A minibinder for a Klebsiella pneumoniae DsrE family protein

The site posed a problem of mixed chemistry. It combined a strand, whose backbone needs hydrogen-bond partners, with a helix on which leucines and alanines lie close to charged side chains. A binder had to cover the nonpolar surface without stranding polar groups away from water. The target was a DsrE family protein from Klebsiella pneumoniae, possibly a single domain of it, and the binder had 92 residues. No binding was measured, and all structures and outcomes here came from prediction.

Target sequence: MKLLIQVTCGTENPTKSALAFLLARTAVEEGNTVTLFLAGDGVTLIRDQTIESVVGLGTGKLKEHLDVLLKAGVKIYLST

Starting binder: GKNISPLTDKEEAELKKSVKDPAKRRKAVAEVREKLMKRVLKRLGIKESDKSPEAQEIIDSLRKAAAAKGPEEKLYYSPAEGGYVYMDISSN

Co-folded model of the target and the binder:
């Protein structure tokens, strides 16, 4: 399946933010095509100065999930 | 990703042409969403019966994402069923 996953939470909720990227990663690992759409506060999650700091309680490190997504060639769109 | 861009008008128009049986599509979408939710919970070692506040927040976020009504009415493309499967993780 082709999935469009939208994320509107930001660094104020690191558990949900990391969860969103874990969901996208899980979908890719299951053989789906994934497009990630960052909107609202979610546009801040991939900034170089914040990317390492997002660690979710029980949902892991955003940077680790993102690295898998980028290596898999997932398209990431930012809303204005 | 520094060169991230939205779908072009041509890509969107092509997606609109690929819509098929809506009822079959809705069933396939629901199955994909449910499967992904269960896979994420399994990775985290969380059962849907887990009553801790932390587990319940994760379960609730995934259930909302699996139930989200998104831009599917805008005919996002799936190769097998037409359009994209939409999921949403929001702060609210």

In the starting model, the binder's strand paired with the target's backbone from K2 to T8. Its second helix lay against the target helix bearing L23 and T26, and its third reached target L19, L57 and T59. A script chose the mutations, all in the binder, and applied each set to the incumbent, the best design up to that point.

The first variant was R39Y, in the second helix, where the arginine formed a salt bridge with target E30. The prediction was essentially no change from the incumbent. Tyrosine still lay against E30 without the charge pairing, which suggested that this salt bridge was dispensable. The mutation was not kept.

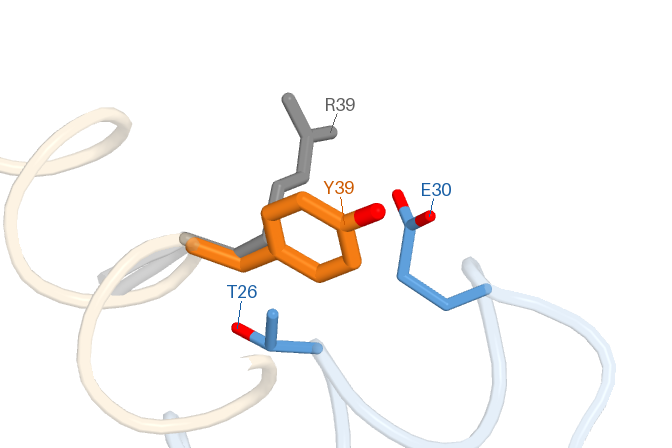
R39Y beside target T26 and E30, with the old side chain gray, the new one orange and target residues blue. The close-ups each come from a single predicted structure, whose polar contacts are dashed; some don't hold up in repeat predictions, and the text doesn't count them.

I58E changed a third-helix isoleucine that rested on target L19 and T59. With this mutation, affinity was expected to fall sharply. The model could not place the binder with confidence. A carboxylate against a leucine would give up water with little in return, a likely cause of the loss.

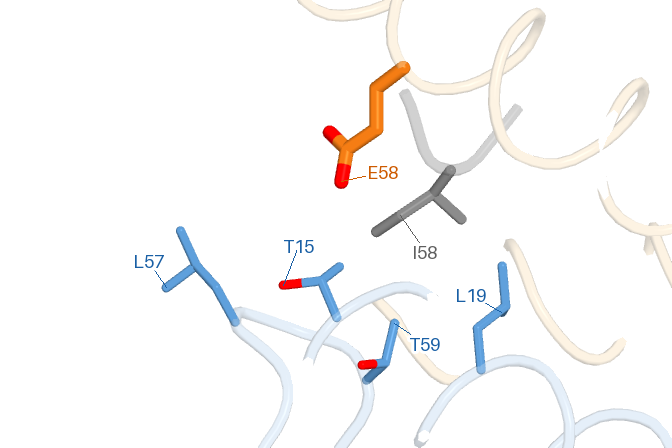
I58E laid onto the earlier design's pose, with target T15, L19, L57 and T59.

V40R/Y86F altered a second-helix valine that touched target L23 and T26, and a strand tyrosine that lay on target L4 and Q6 and hydrogen-bonded to the latter. The pair made for a much worse predicted binder, with no reliable docked structure. Either a long cation in the valine's place or the missing hydroxyl could have been responsible.

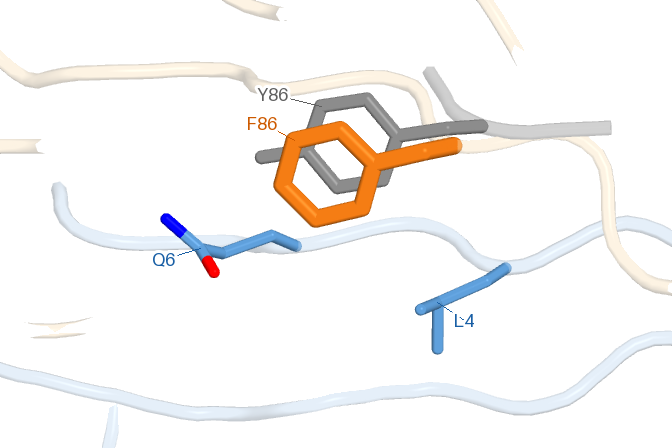
Y86F with target L4 and Q6.

R33K exchanged one positive side chain for another at a second-helix position with no lasting target contact. Compared with the incumbent, this variant showed a predicted gain in affinity and replaced it. The lysine also stayed clear of the target, while binder D88 now touched and hydrogen-bonded to target Q6. Any effect was presumably indirect, and the contacts did not reveal how it arose.

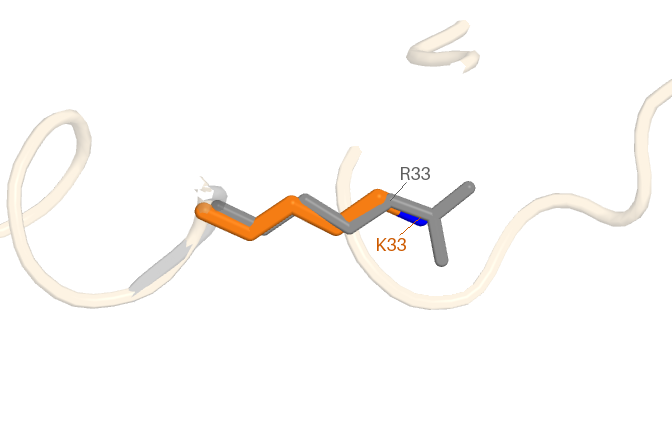
R33K, with no target residue close enough to draw.

L44F/Y84Q changed a second-helix leucine touching target L22 and T59, and a loop tyrosine lying over target K2 and L4. The prediction was a large regression from the incumbent, and no dependable binding arrangement emerged. Phenylalanine may have crowded its site, or glutamine may have covered the target strand less well than a ring. The variant did not separate the two.

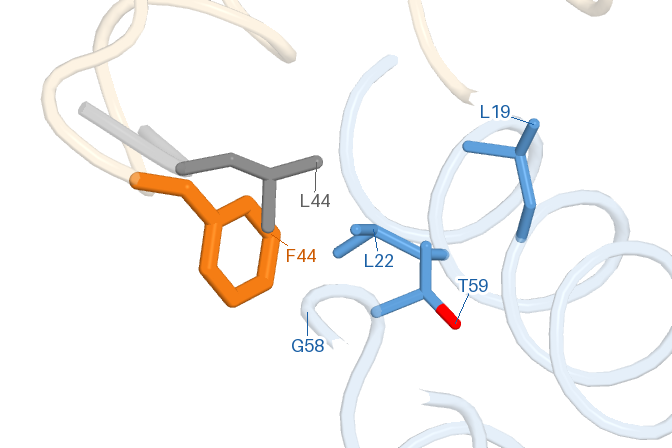
L44F with target L19, L22, G58 and T59.

E57D/I58E shortened a third-helix glutamate that grazed target N13 and T15, and replaced the neighbouring isoleucine on target L19 and T59. Affinity was expected to drop steeply. The binder's placement was again uncertain. I58E had done the same alone, so nothing could be concluded about E57D.

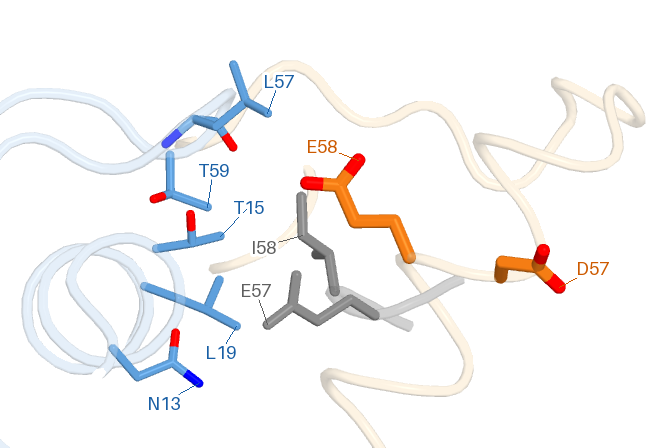
E57D/I58E laid onto the earlier design's pose, with target N13, T15, L19, L57 and T59.

L36F enlarged a second-helix leucine that, in the incumbent, touched only target A27. It made for a better predicted binder and was carried forward. The ring reached target M1, L3, L23, T26 and A27, plausibly filling a largely nonpolar space between the target's strand and helix. Binder R43 gained a hydrogen bond to target T26, and binder I58 and M87 reached target G58 and L3, respectively. Binder D88 lost its hold on target Q6.

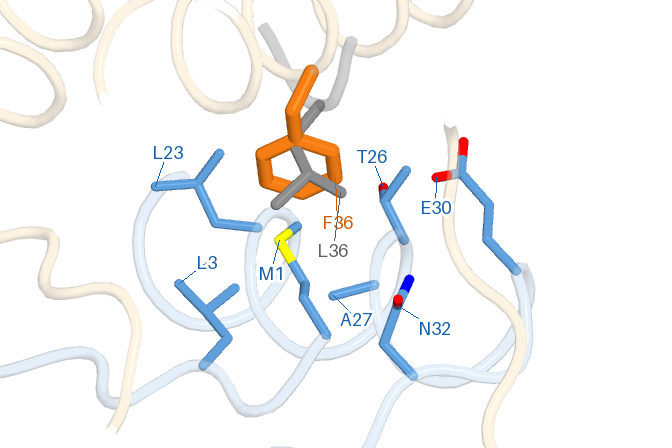
L36F with target M1, L3, L23, T26, A27, E30 and N32.

F36L/V85I restored that leucine and enlarged a strand valine that touched target L3 and paired with the backbone of target K2 and L4. Relative to the incumbent, the variant showed a predicted loss of affinity. I85 kept the pairing and added target M1, but L36 reached only the target helix. Losing the ring's span to the strand was the likelier cause, given the earlier single mutation.

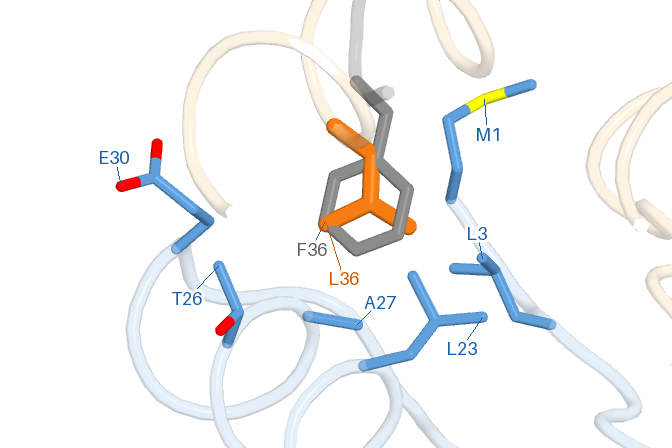
F36L with target M1, L3, L23, T26, A27 and E30.

Y77I replaced a tyrosine in the binder's fourth helix that touched target M1 and hydrogen-bonded to its backbone. The modelled result was about level with the incumbent, which stayed. Isoleucine made no persistent target contact, and binder F36 also lost M1. These contacts at the target's chain end apparently contributed little.

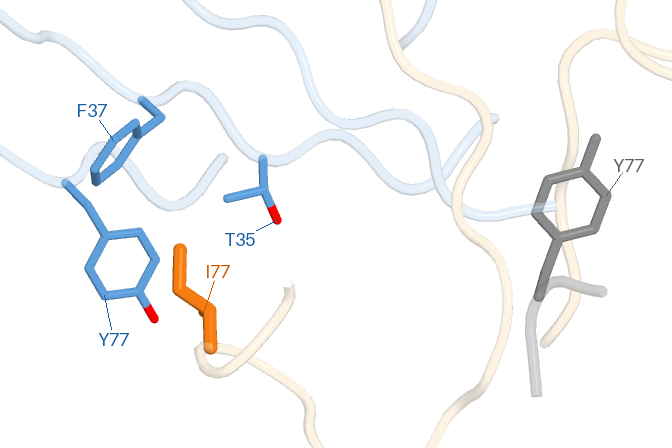
Y77I with target T35, F37 and Y77, the old binder laid onto the new pose.

S91W put a bulky ring near the binder's C-terminus, where a loop serine touched target C9. Affinity was expected to decrease. W91 made a backbone hydrogen bond to target K16 but lost C9, and binder F36 lost target M1. Binder D88 regained its hydrogen bond to target Q6, so that bond alone did not ensure improvement. The indole seemed to find no surface to cover.

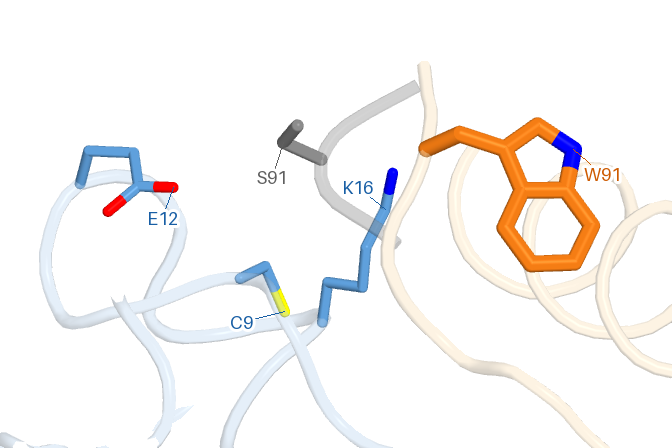
S91W with target C9, E12 and K16.

E57W/V85A changed the third-helix glutamate, now against target T15, and the strand valine on target L3. Together they made for a worse predicted binder. Tryptophan spread over target N13, T15 and K16, while alanine kept the backbone pairing but traded target L3 for M1. Binder E81 gained a salt bridge to target K2, but binder I58 lost target L19 and binder E54 lost target L57. Thinner nonpolar packing may have outweighed the additions, though neither mutation was tested alone.

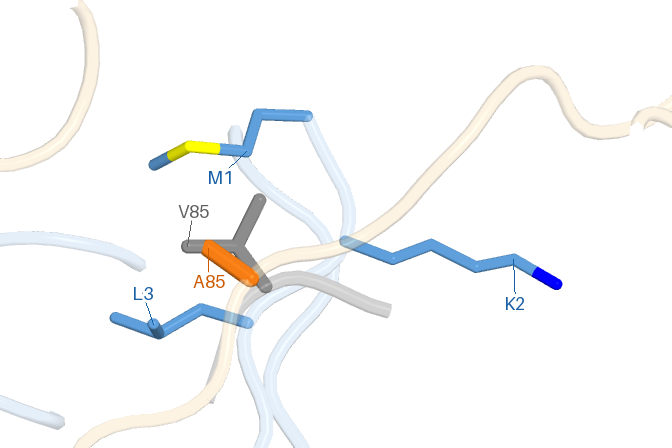
V85A with target M1, K2 and L3.

I4A/D88E trimmed an N-terminal loop isoleucine that skimmed target E30, G31 and N32, and lengthened a strand aspartate only loosely in contact with target Q6 and T8. Against the incumbent, the pair showed a predicted gain in affinity, and both mutations were kept. A4 remained peripheral, whereas E88 settled against Q6, and binder Y84 added target L3. The glutamate's extra reach was a possible explanation, but this variant alone could not assign credit.

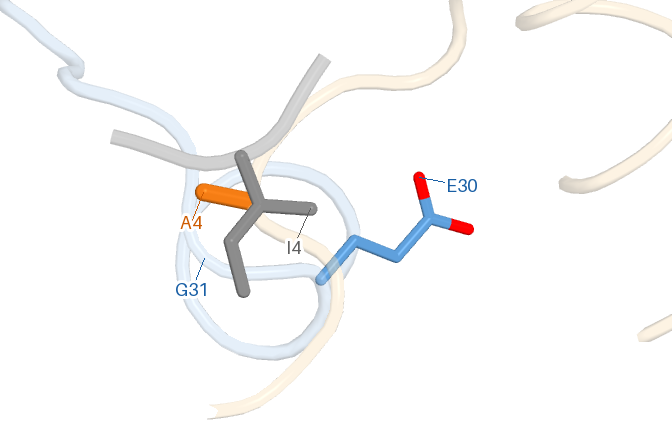
I4A with target E30 and G31.

E88D shortened that glutamate on target Q6 again, leaving binder A4 in place. The prediction was a large regression from the incumbent. Aspartate still touched Q6, but binder V40 and L62 both lost target L23, which binder M87 picked up. This pointed to D88E as the useful half of the preceding pair. The shorter side chain may have shifted how the binder sat, although the local contact did not explain so large a loss.

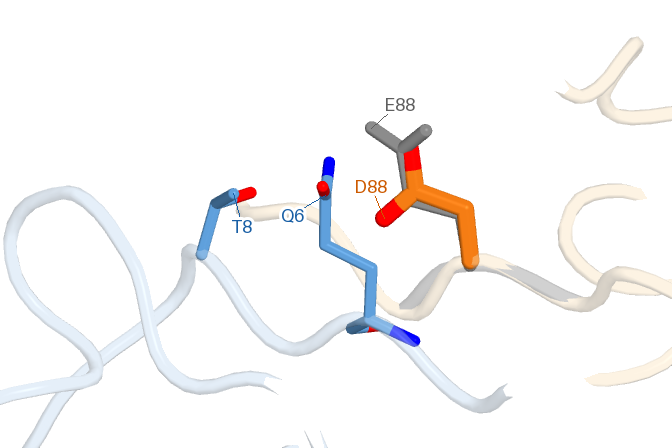
E88D with target Q6 and T8.

P6V/V85I changed a loop proline touching target M1 and the strand valine on target M1 and L3. Affinity was expected to stay about the same, and neither mutation was kept. V6 only brushed M1, while I85 reproduced the valine's contacts and backbone pairing. Both positions appeared tolerant, unless their effects had cancelled.

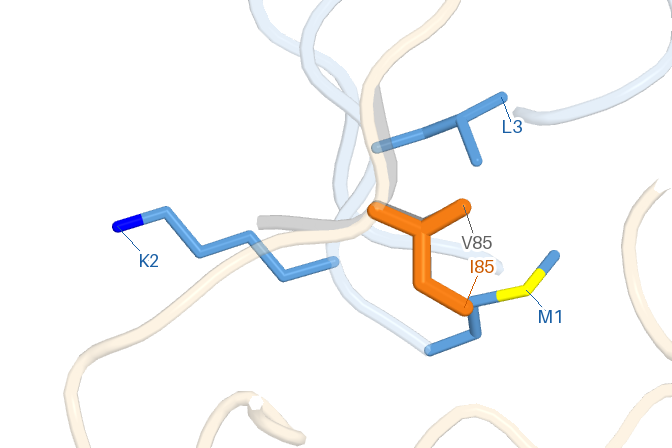
V85I with target M1, K2 and L3.

V85I was then tried alone, on the same valine against target M1 and L3. It made for an essentially unchanged predicted binder, and valine stayed. The contacts were the same, as might be expected of two branched, nonpolar residues that both suit strands. This strengthened the case that F36L had caused the loss in F36L/V85I.

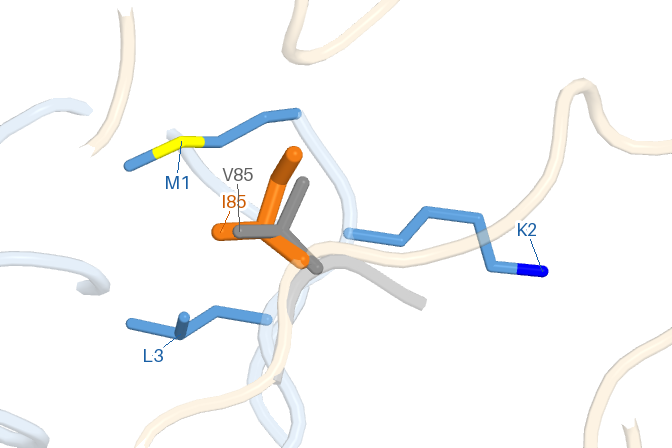
The single mutation V85I with target M1, K2 and L3.

M87Q/E88K changed adjacent strand residues: a methionine that touched target L3 and paired with the backbone of target L4 and Q6, and the glutamate against target Q6. Compared with the incumbent, the variant showed a large predicted loss of affinity. Q87 kept the pairing but moved from L3 to target L23, and K88 touched target Q6 and T8. Binder V85 also lost L3, binder L62 lost L23, and binder R43 lost its hydrogen bond to target T26. An amide among leucines, the charge reversal, or both could have been responsible.

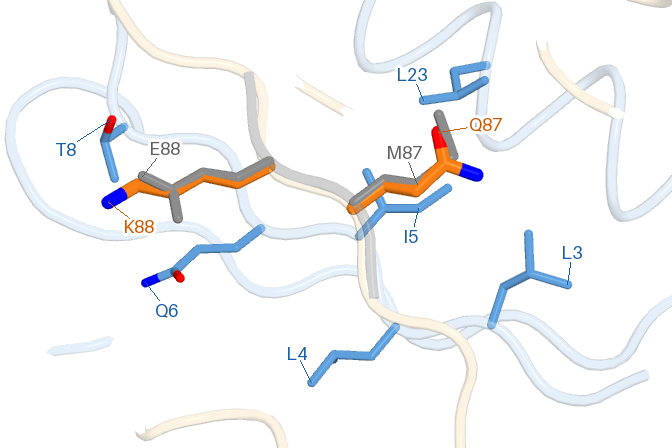
M87Q/E88K with target L3, L4, I5, Q6, T8 and L23.

R43D replaced a second-helix arginine that lay on target L22, hydrogen-bonded to target T26 and formed a salt bridge with target E29, despite the like charge of target R25 nearby. The modelled outcome was a large regression from the incumbent. Aspartate only grazed T26, and binder F36, L62 and V85 lost target T26, L23 and L3, respectively. It was probably too short to cover L22 and wrongly charged for E29.

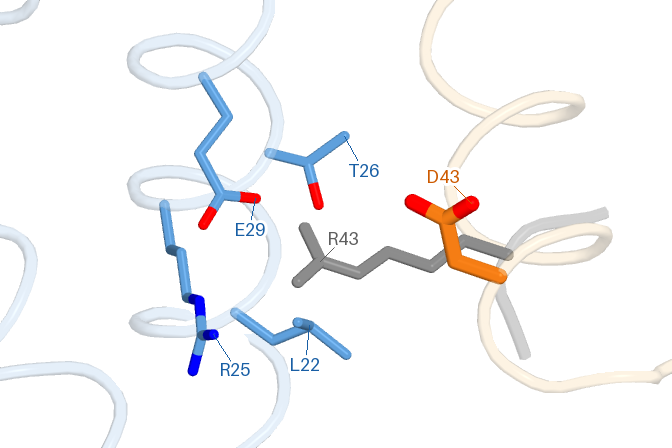
R43D with target L22, R25, T26 and E29.

P6V was tried by itself, replacing the loop proline on target M1. Affinity was expected to hold roughly steady, and the incumbent stayed. Valine made no stable target contact, and binder Y84 lost target L3. Neither contact seemed to matter much.

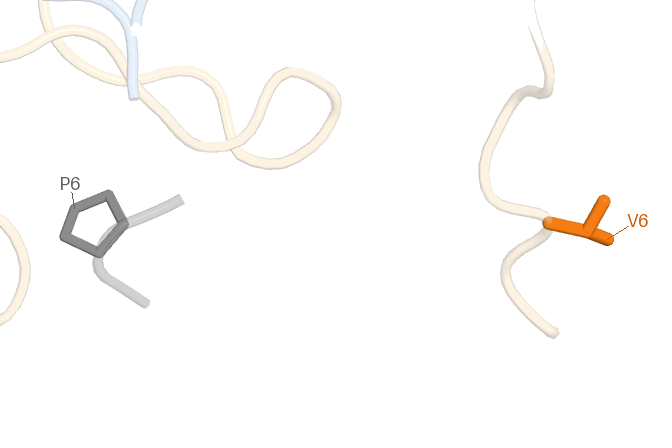
P6V, with the old binder laid onto the new pose and no target residue close enough to draw.

M87H put an imidazole in place of the strand methionine on target L3. It made for a worse predicted binder. Like glutamine before it, histidine kept the backbone pairing but touched target L23 instead of L3. Binder V85 lost L3 too, and binder E88 lost target Q6. A flexible, nonpolar side chain probably suited this leucine-lined space better than a polar one.

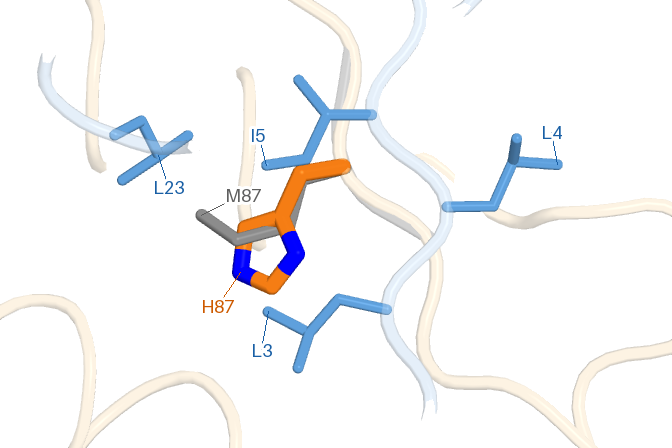
M87H with target L3, L4, I5 and L23.

The best design overall was therefore the incumbent carrying I4A/R33K/L36F/D88E. It was predicted to be far better than the starting binder, and its interface was modelled with confidence.

Final binder: GKNASPLTDKEEAELKKSVKDPAKRRKAVAEVKEKFMKRVLKRLGIKESDKSPEAQEIIDSLRKAAAAKGPEEKLYYSPAEGGYVYMEISSN

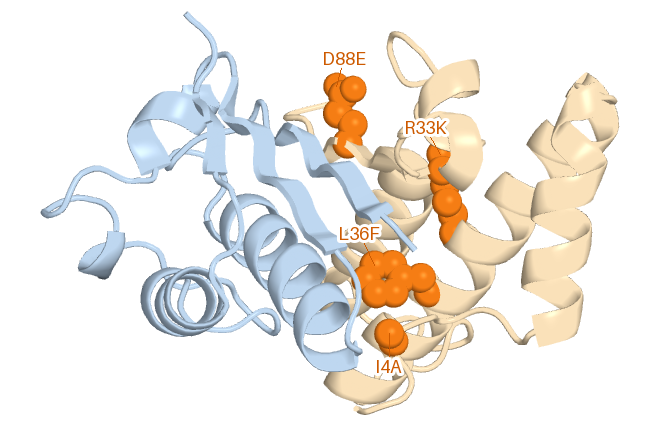
The final complex, with the target pale blue, the binder pale orange and side chains that differ from the start as orange spheres.

The predictions favored a binder that paired its strand with the target's backbone, through binder V85, M87 and I89, and filled the adjoining space with nonpolar side chains. They preferred phenylalanine at binder position 36, spanning target L3, L23 and A27, methionine at 87 against target L3, and isoleucine at 58 on target L19. Valine and isoleucine served equally at 85. Among charged residues, they favored arginine at binder position 43, reaching target T26 and E29, and glutamate over aspartate at 88, beside target Q6. Lysine at 33 helped for unexplained reasons.

The predictions argued against an acid at binder position 43 or 58, a polar side chain at 87 and tryptophan at 91. Binder V40, L44, Y84 and Y86 were changed only in pairs that fared badly, so keeping them was the cautious choice. Binder positions 6, 39 and 77 tolerated the substitutions tried.